The starting design was a 63-residue minibinder, two helices joined by a short loop, that lay along a mostly helical face of a chemotaxis protein from Janthinobacterium.

Target sequence: MDGSVGRSSSSSSSERREAALSSAMRVEQLADSLSQAAVTLHGAVMRAIRKRASQGADGISHSQAQAVFALEVALRQQANQLYADAAGHTVAGLETAQRQLSGLLDTVRLRIARNDDVRHWISLATSLLHLGSAVLAGNPERILSTLGKVRERLQEMAPE

Starting design: LKKLKEYLETLKAAEEQAKKDYEEYKKAFSGEEAEEFWENHVGSLVEQIKDVAAVIAEKEAAL

Structure prediction before any mutation:
């Protein structure tokens, strides 16, 4: 009676190396997510500006556009810092934050594409900045809390 | 290091896009308001590119 089983050749040192690379890589992936959110916000503001230019209606004001651009700049600055020292910003709980934010990024794009209320964009970007600040501070409890606030802001933007 | 260089290229692309957006900004707002966009947004991207390039240079020198 032959119970033949394919041999698994996984190694515990390979798993430890992968976990270490995963931590620094997760910091870089979070920076990617923040950078992509900044790009998405930029596109949304430019969509609103084009609408104002073509329709001549009450649209986004210069002050509102500058506020969103300032938040976009701040998000890119956080991505800068995370990319510059990804190993120095590894922190417990980062895997959860990166996985959840990566999953939310598609939702961020959809909500911004369907939402023309700049005040919602500002609120979302501010919550993302708080998340980025928590990562830079190395505070796992703040990371989870701020991630929850990002999720709340996305629910406030839901189309129904 | 490699990821940081890739990010620098995305910043350079963002700067070029912002220069194009300046022309659209002028269509929607006054010239004075468009100059604020240029100084604040395009200028910020230029500074960030400079900062990231400096970090890359430091890391390369440390090798």
């Amino acid at each position: 009676m032959d119970g033949s089983v394919g041999r698994s050749s996984s190694s515990s040192s390979s798993e430890r190396r992968e976990a270490a690379l995963s931590s620094a890589m997760r910091v870089e992936q979070l920076a990617d997510s923040l950078s992509q959110a900044a790009v998405t916000l930029h596109g949304a503001v430019m969509r609103a500006i084009r609408k104002r230019a073509s329709q001549g209606a009450d649209g986004i004001s210069h002050s509102q556009a500058q506020a969103v651009f300032a938040l976009e700049v701040a998000l890119r600055q956080q991505a800068n810092q995370l990319y510059a020292d990804a190993a120095g910003h590894t922190v417990a709980g980062l895997e959860t934050a990166q996985r959840q934010l990566s999953g939310l990024l598609d939702t961020v794009r959809l909500r911004i594409a369907r939402n023309d209320d700049v005040r919602h964009w500002i609120s979302l970007a501010t919550s993302l900045l708080h998340l980025g600040s928590a990562v830079l501070a190395g505070n796992p409890e703040r990371i989870l809390s701020t991630l929850g606030k990002v999720r709340e802001r996305l629910q406030e933007m839901a189309p129904e | 290091l490699k990821k940081l260089k890739e990010y620098l290229e995305t910043l350079k692309a963002a700067e070029e896009q912002a220069k194009k957006d300046y022309e659209e900004y002028k269509k929607a707002f006054s010239g004075e308001e468009a100059e604020e966009f240029w100084e604040n947004h395009v200028g910020s991207l230029v500074e960030q590119i400079k900062d990231v390039a400096a970090v890359i240079a430091e890391k390369e020198a440390a090798l």

Every structure and binding change here was predicted by computer, and none was measured.

At one end of the interface, the binder's Tyr25 and Phe29 nestled against target Ile49 and His62. In the middle, binder Phe37 and His41 rested on target Phe69. At the other end, binder Leu4 and Tyr7 met target Tyr83. Salt bridges tied binder Lys3 to target Asp32 and binder Glu24 to target Arg50. Each mutant was made from the current lead, initially this design.

The first mutant combined Y7W and E24Y in the first helix. Tyr7 had hydrogen-bonded to target Asn80 and the Arg76 backbone, while Glu24 had paired with target Arg50. The edits were predicted to be tolerated, and the lead stayed unchanged. Those polar links disappeared, but the tryptophan spread from target Ser35 to Tyr83, and the new tyrosine leaned on target Ile49 and Arg50. Broader packing may have offset the losses.

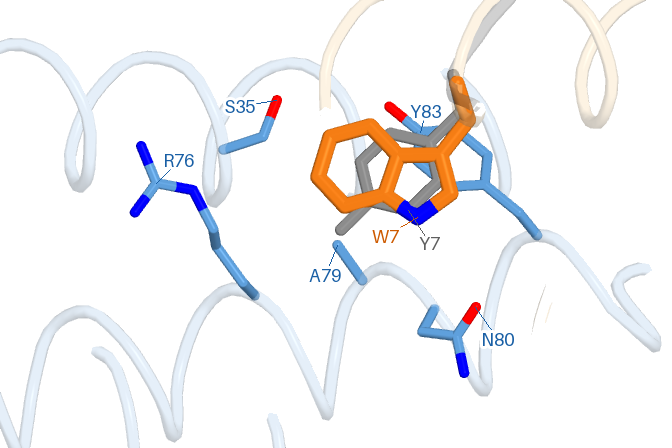
Y7W beside target Ser35, Arg76, Asn80 and Tyr83, with the old side chain gray, the new one orange and target residues blue. Throughout, dashed lines are the polar contacts of just the one model drawn; the description keeps to bonds found in a majority of the models.

Next came L45P and V55R in the second helix, where Leu45 had touched target Arg76 and Val55 had touched target Ala84. This mutant was predicted to be severely damaging. The arginine still reached Ala84, but the proline made no lasting contact, and binder Gln48 lost its hydrogen bond to the backbone of target Val73. Proline disrupts a helix's backbone bonding, making it the likelier culprit, though it was not tested alone.

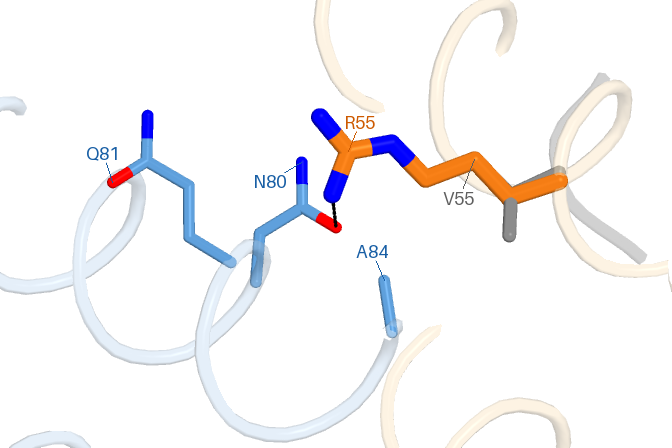
V55R with target Asn80, Gln81 and Ala84.

K20I and F29Y changed a first-helix lysine with no regular target partner and the loop phenylalanine, which sat among target Ile49, Arg52, Ile60, Ser61 and His62. The pair was predicted to be tolerated and was not kept. The isoleucine stayed off the interface, while the tyrosine retained most of the ring's contacts and hydrogen-bonded to the Ile60 backbone instead of packing against that residue, apparently an even trade.

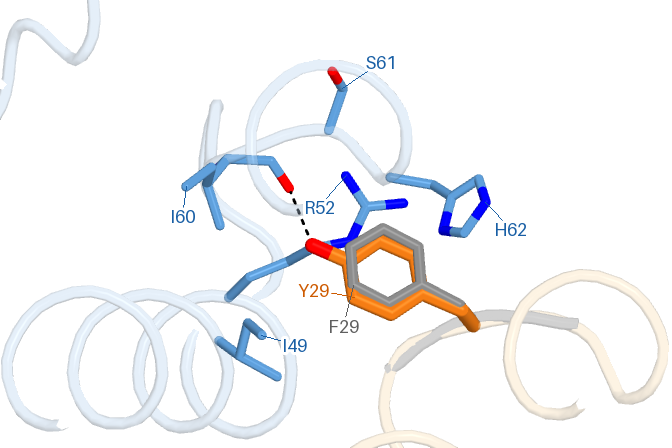
F29Y among target Ile49, Arg52, Ile60, Ser61 and His62.

E33H and K59I altered opposite ends of the second helix. Glu33 had rested against target His62, and Lys59 had touched target Ala84 and hydrogen-bonded to its backbone. Together they were predicted to be damaging. The histidine stayed on His62, but the isoleucine let go of Ala84, and binder Glu36 and Gln48 also lost hydrogen bonds to the target. That thinner polar network may explain the decline.

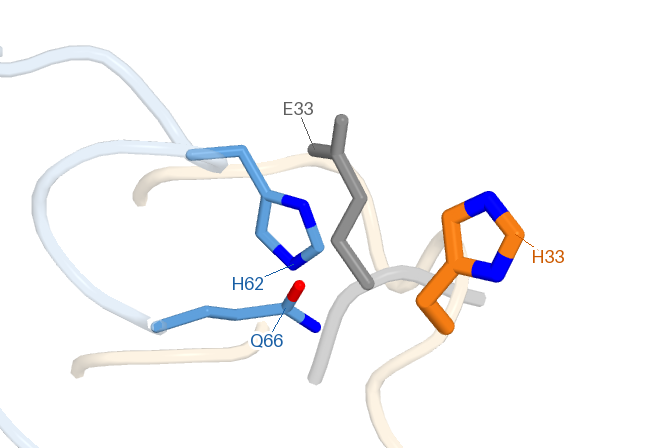
E33H near target His62 and Gln66.

F29Y was then tried alone, at the loop site between target Ile49 and His62. It was predicted to be neutral, so the current lead stood. The hydroxyl again found the backbone of target Ile60. A hydroxyl gives up contact with water to make such a bond, which may be why it brought no net gain.

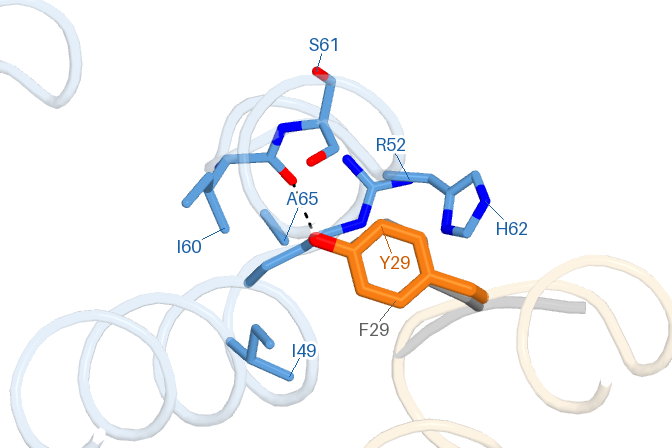
F29Y with target Ile49, Arg52, Ile60, His62 and Ala65.

Another second-helix mutant carried H41Y and V55T. His41 had lain against target Phe69 and hydrogen-bonded to target Glu72, while Val55 had touched target Ala84. The combination was predicted to be advantageous and became the current lead. Binder Tyr41 kept the histidine's partners, reached target Val73 and added a hydrogen bond to target His42, while the threonine stayed on Ala84. The longer aromatic side chain plausibly filled the central site better, although the edits were never separated.

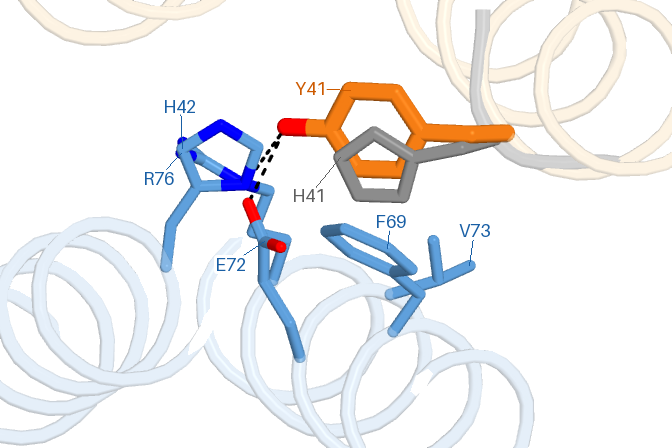
H41Y among target His42, Phe69, Glu72, Val73 and Arg76.

On this background, F29Y again replaced the ring beside target Ile49 and Arg52. The edit was predicted to be tolerated and was not carried forward. The tyrosine now bonded to the backbones of target Ile60 and Ser61 and touched target Ala65. However, binder Tyr25 lost contact with Ile49 and Ala65, so one ring may have gained at the other's expense.

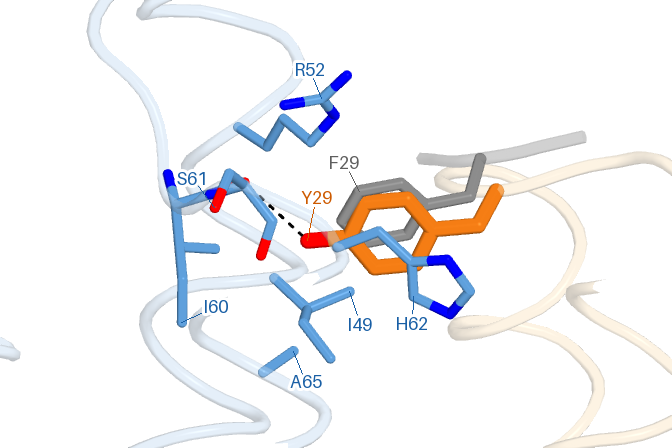
F29Y alongside target Ile49, Ile60, Ser61, His62 and Ala65.

F29Y was next paired with Y25F. In the first helix, Tyr25 had touched target Ile49, Ala65 and Phe69 and hydrogen-bonded to target His62, which binder Phe29 also contacted. This swap was predicted to be damaging. Both rings still packed against the target, but His62 lost its hydrogen bonds to binder positions 25 and 36. Since F29Y alone had been neutral, the missing Tyr25 hydroxyl was the probable cause.

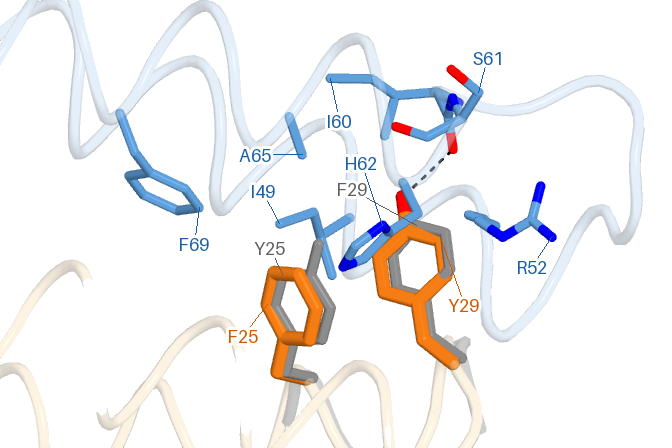
Y25F and F29Y with target Ile49, Arg52, His62, Ala65 and Phe69.

E33H and E36L replaced two second-helix glutamates that touched target His62, with Glu36 also hydrogen-bonding to it. The prediction was that both together would be tolerated, leaving the current lead in place. The leucine made no stable contact, but the histidine bonded to target Gln66, and binder Phe37 and Trp38 gained packing. These additions may have compensated.

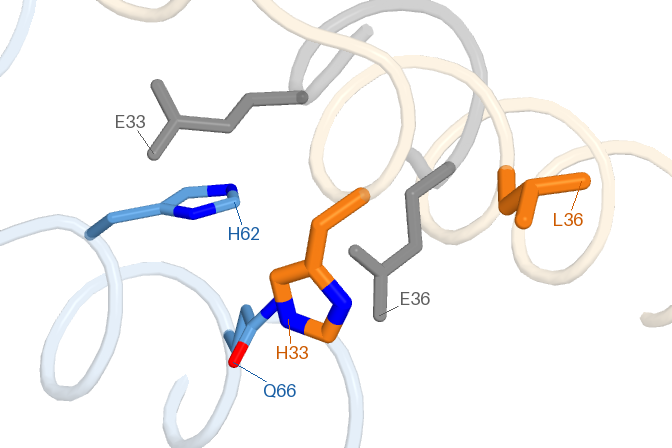
E33H and E36L near target His62 and Gln66, with the old binder overlaid on the new pose.

Y7R changed the first-helix tyrosine that lay over target Ala79, Asn80 and Tyr83 and bonded to the backbone of target Arg76. Predicted to be advantageous, it joined the current lead. Binder Arg7 kept the backbone bond and the Tyr83 contact while hydrogen-bonding to target Ser35 and Asn80. A long, flexible donor seemed to suit this polar patch better than tyrosine or tryptophan, despite the nearby positive charge of Arg76.

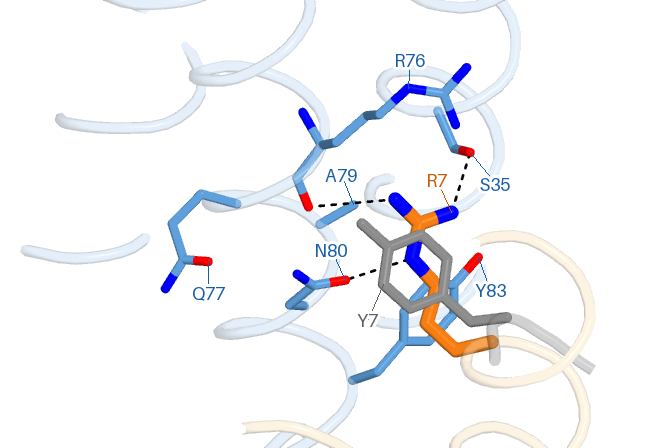
Y7R among target Ser35, Arg76, Asn80 and Tyr83.

Near the end of the first helix, K27I replaced a lysine that only grazed target Ala53. It was predicted to be neutral and was left behind. The isoleucine found no consistent partner, and binder Ala28 slipped off Ala53, suggesting that little depended on these peripheral contacts.

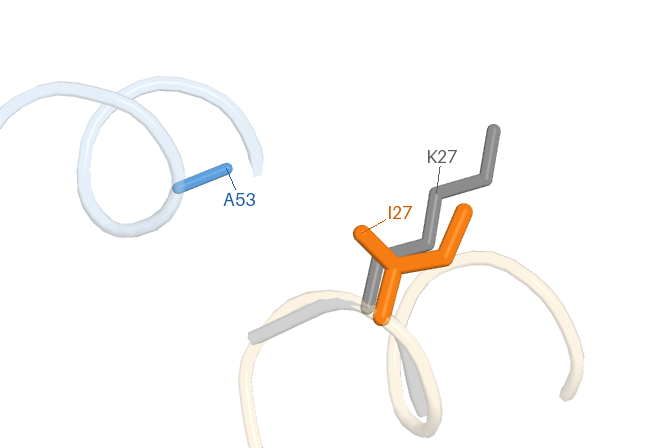
K27I beside target Ala53.

T10V and Y41D followed. Thr10, in the first helix, had brushed target Arg76, while Tyr41 had bridged target His42 and Glu72. The mutant was predicted to be damaging. The valine did not engage the target, and the aspartate gave up the tyrosine's packing and hydrogen bonds while putting a negative charge near Glu72. Lost contact and repulsion at position 41 were the likeliest explanation.

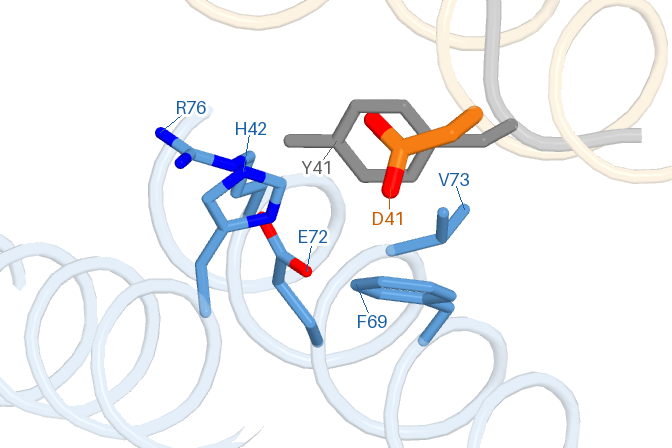
Y41D with target His42, Phe69, Glu72 and Val73.

A28K and F29Y sat where the first helix entered the loop. Ala28 had fitted against target Ile49, Arg52 and Ala53, its backbone bonding to Arg52, which binder Phe29 also touched. These edits were predicted to be damaging. Neither new residue held Arg52, and binder Glu33 and Glu36 lost target His62. Given the earlier tolerance of F29Y, the lysine was probably too bulky here.

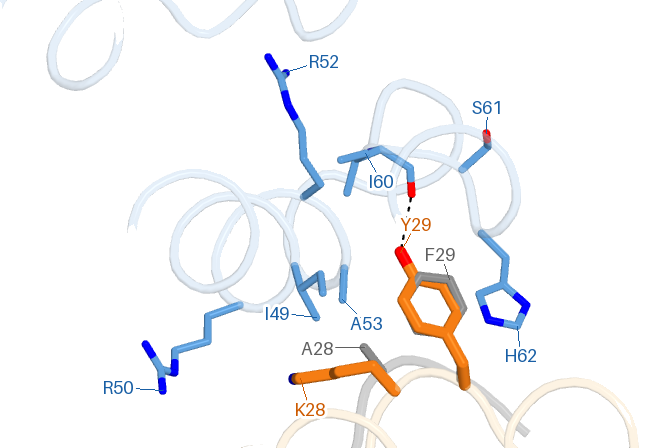
A28K and F29Y near target Ile49, Arg52, Ala53, Ile60 and His62.

D21E lengthened a first-helix aspartate that contacted target His42 and Met46, and F29G removed the loop ring lying between target Ile49 and His62. The result was predicted to be damaging. The glutamate kept both partners, but the glycine had no persistent contact, and binder Tyr25 lost its hold on His62. An emptied site and a floppier loop could account for the drop.

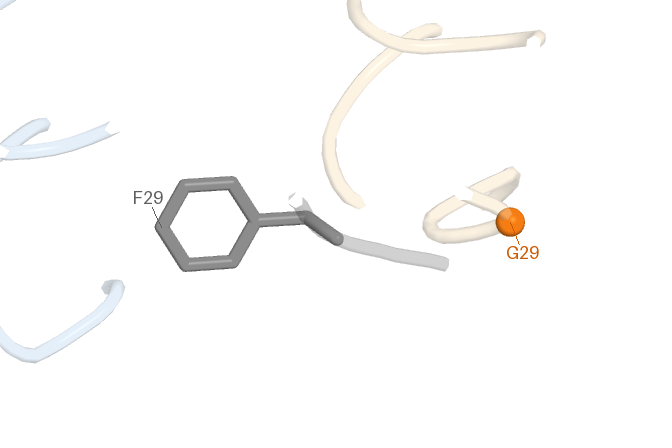
F29G, with the old binder overlaid on the new pose and no target residue close enough to draw.

L1M and A14E changed the binder's first residue, which had no steady partner, and a first-helix alanine that just reached target Arg76. This pair was predicted to be advantageous, and both edits entered the current lead. The methionine stayed off the interface, whereas binder Glu14 formed a salt bridge with Arg76. Binder Tyr41 gained a hydrogen bond to the same arginine, whose charge no longer sat close to that of binder Arg7. These changes pointed to A14E, though it was not isolated.

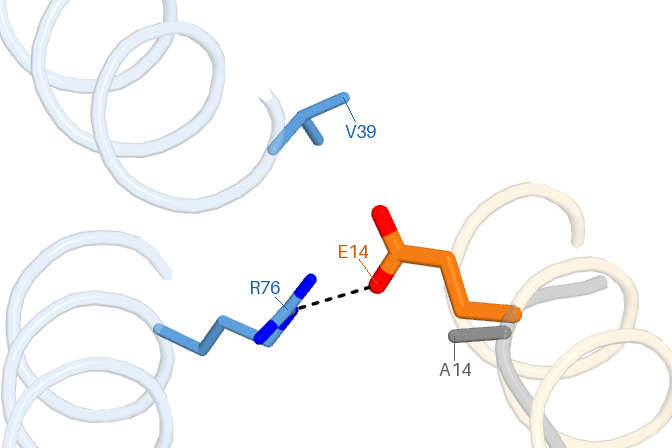
A14E with target Val39 and Arg76.

F29Y was also combined with V52L. Phe29 had occupied its site by target Ile60, and Val52, in the second helix, had touched target Asn80. The mutant was predicted to be tolerated but did not replace the current lead. The tyrosine made its familiar backbone bond and the leucine lost Asn80, a contact that perhaps contributed little.

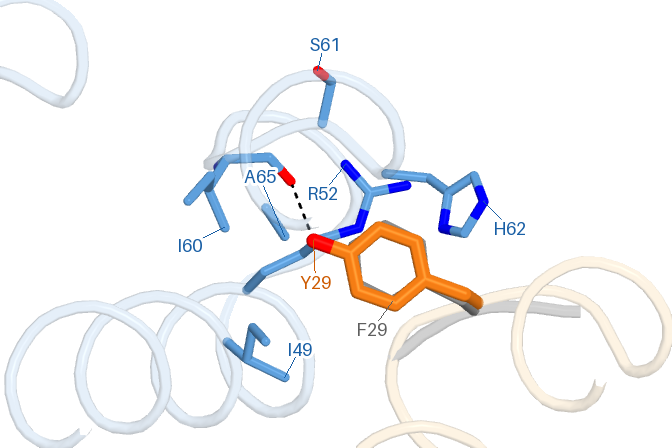
F29Y surrounded by target Ile49, Arg52, Ile60, Ser61, His62 and Ala65.

The best design overall carried L1M, Y7R, A14E, H41Y and V55T. Together these edits were predicted to be strongly advantageous over the start, and the interface was modelled with confidence.

Final design: MKKLKERLETLKAEEEQAKKDYEEYKKAFSGEEAEEFWENYVGSLVEQIKDVAATIAEKEAAL

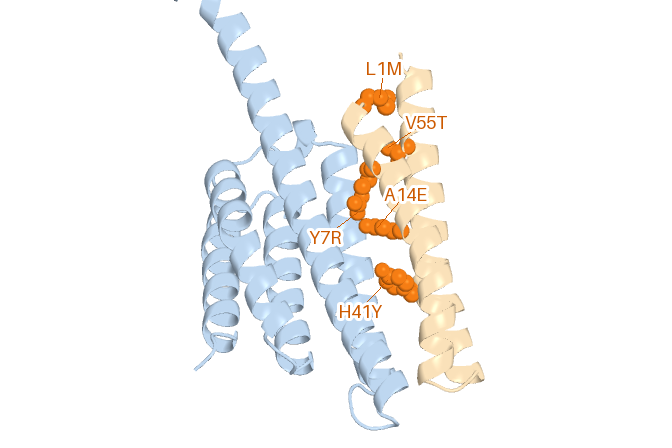
The final complex, with the target pale blue, the binder pale orange and side chains that differ from the start as orange spheres.

For this target, the predictions favored a binder with tyrosine at position 41, where a ring could pack against target Phe69 and Val73 while its hydroxyl reached polar neighbors. They preferred arginine at 7, donating hydrogen bonds to target Ser35 and Asn80, and glutamate at 14 to pair with target Arg76. Of these three gains, only the arginine's was shown by a single edit. Around the binder's loop, they favored keeping tyrosine at 25 for its bond to target His62, a small residue at 28, and either phenylalanine or tyrosine at 29.

With the caution due to paired edits, the predictions argued against proline within the second helix, an acid at 41 beside target Glu72, a long side chain at 28, glycine at 29, and possibly the loss of binder Lys59. They favored aromatic rings over the target's hydrophobic patches, with matching charges and hydrogen-bond partners around its Arg76.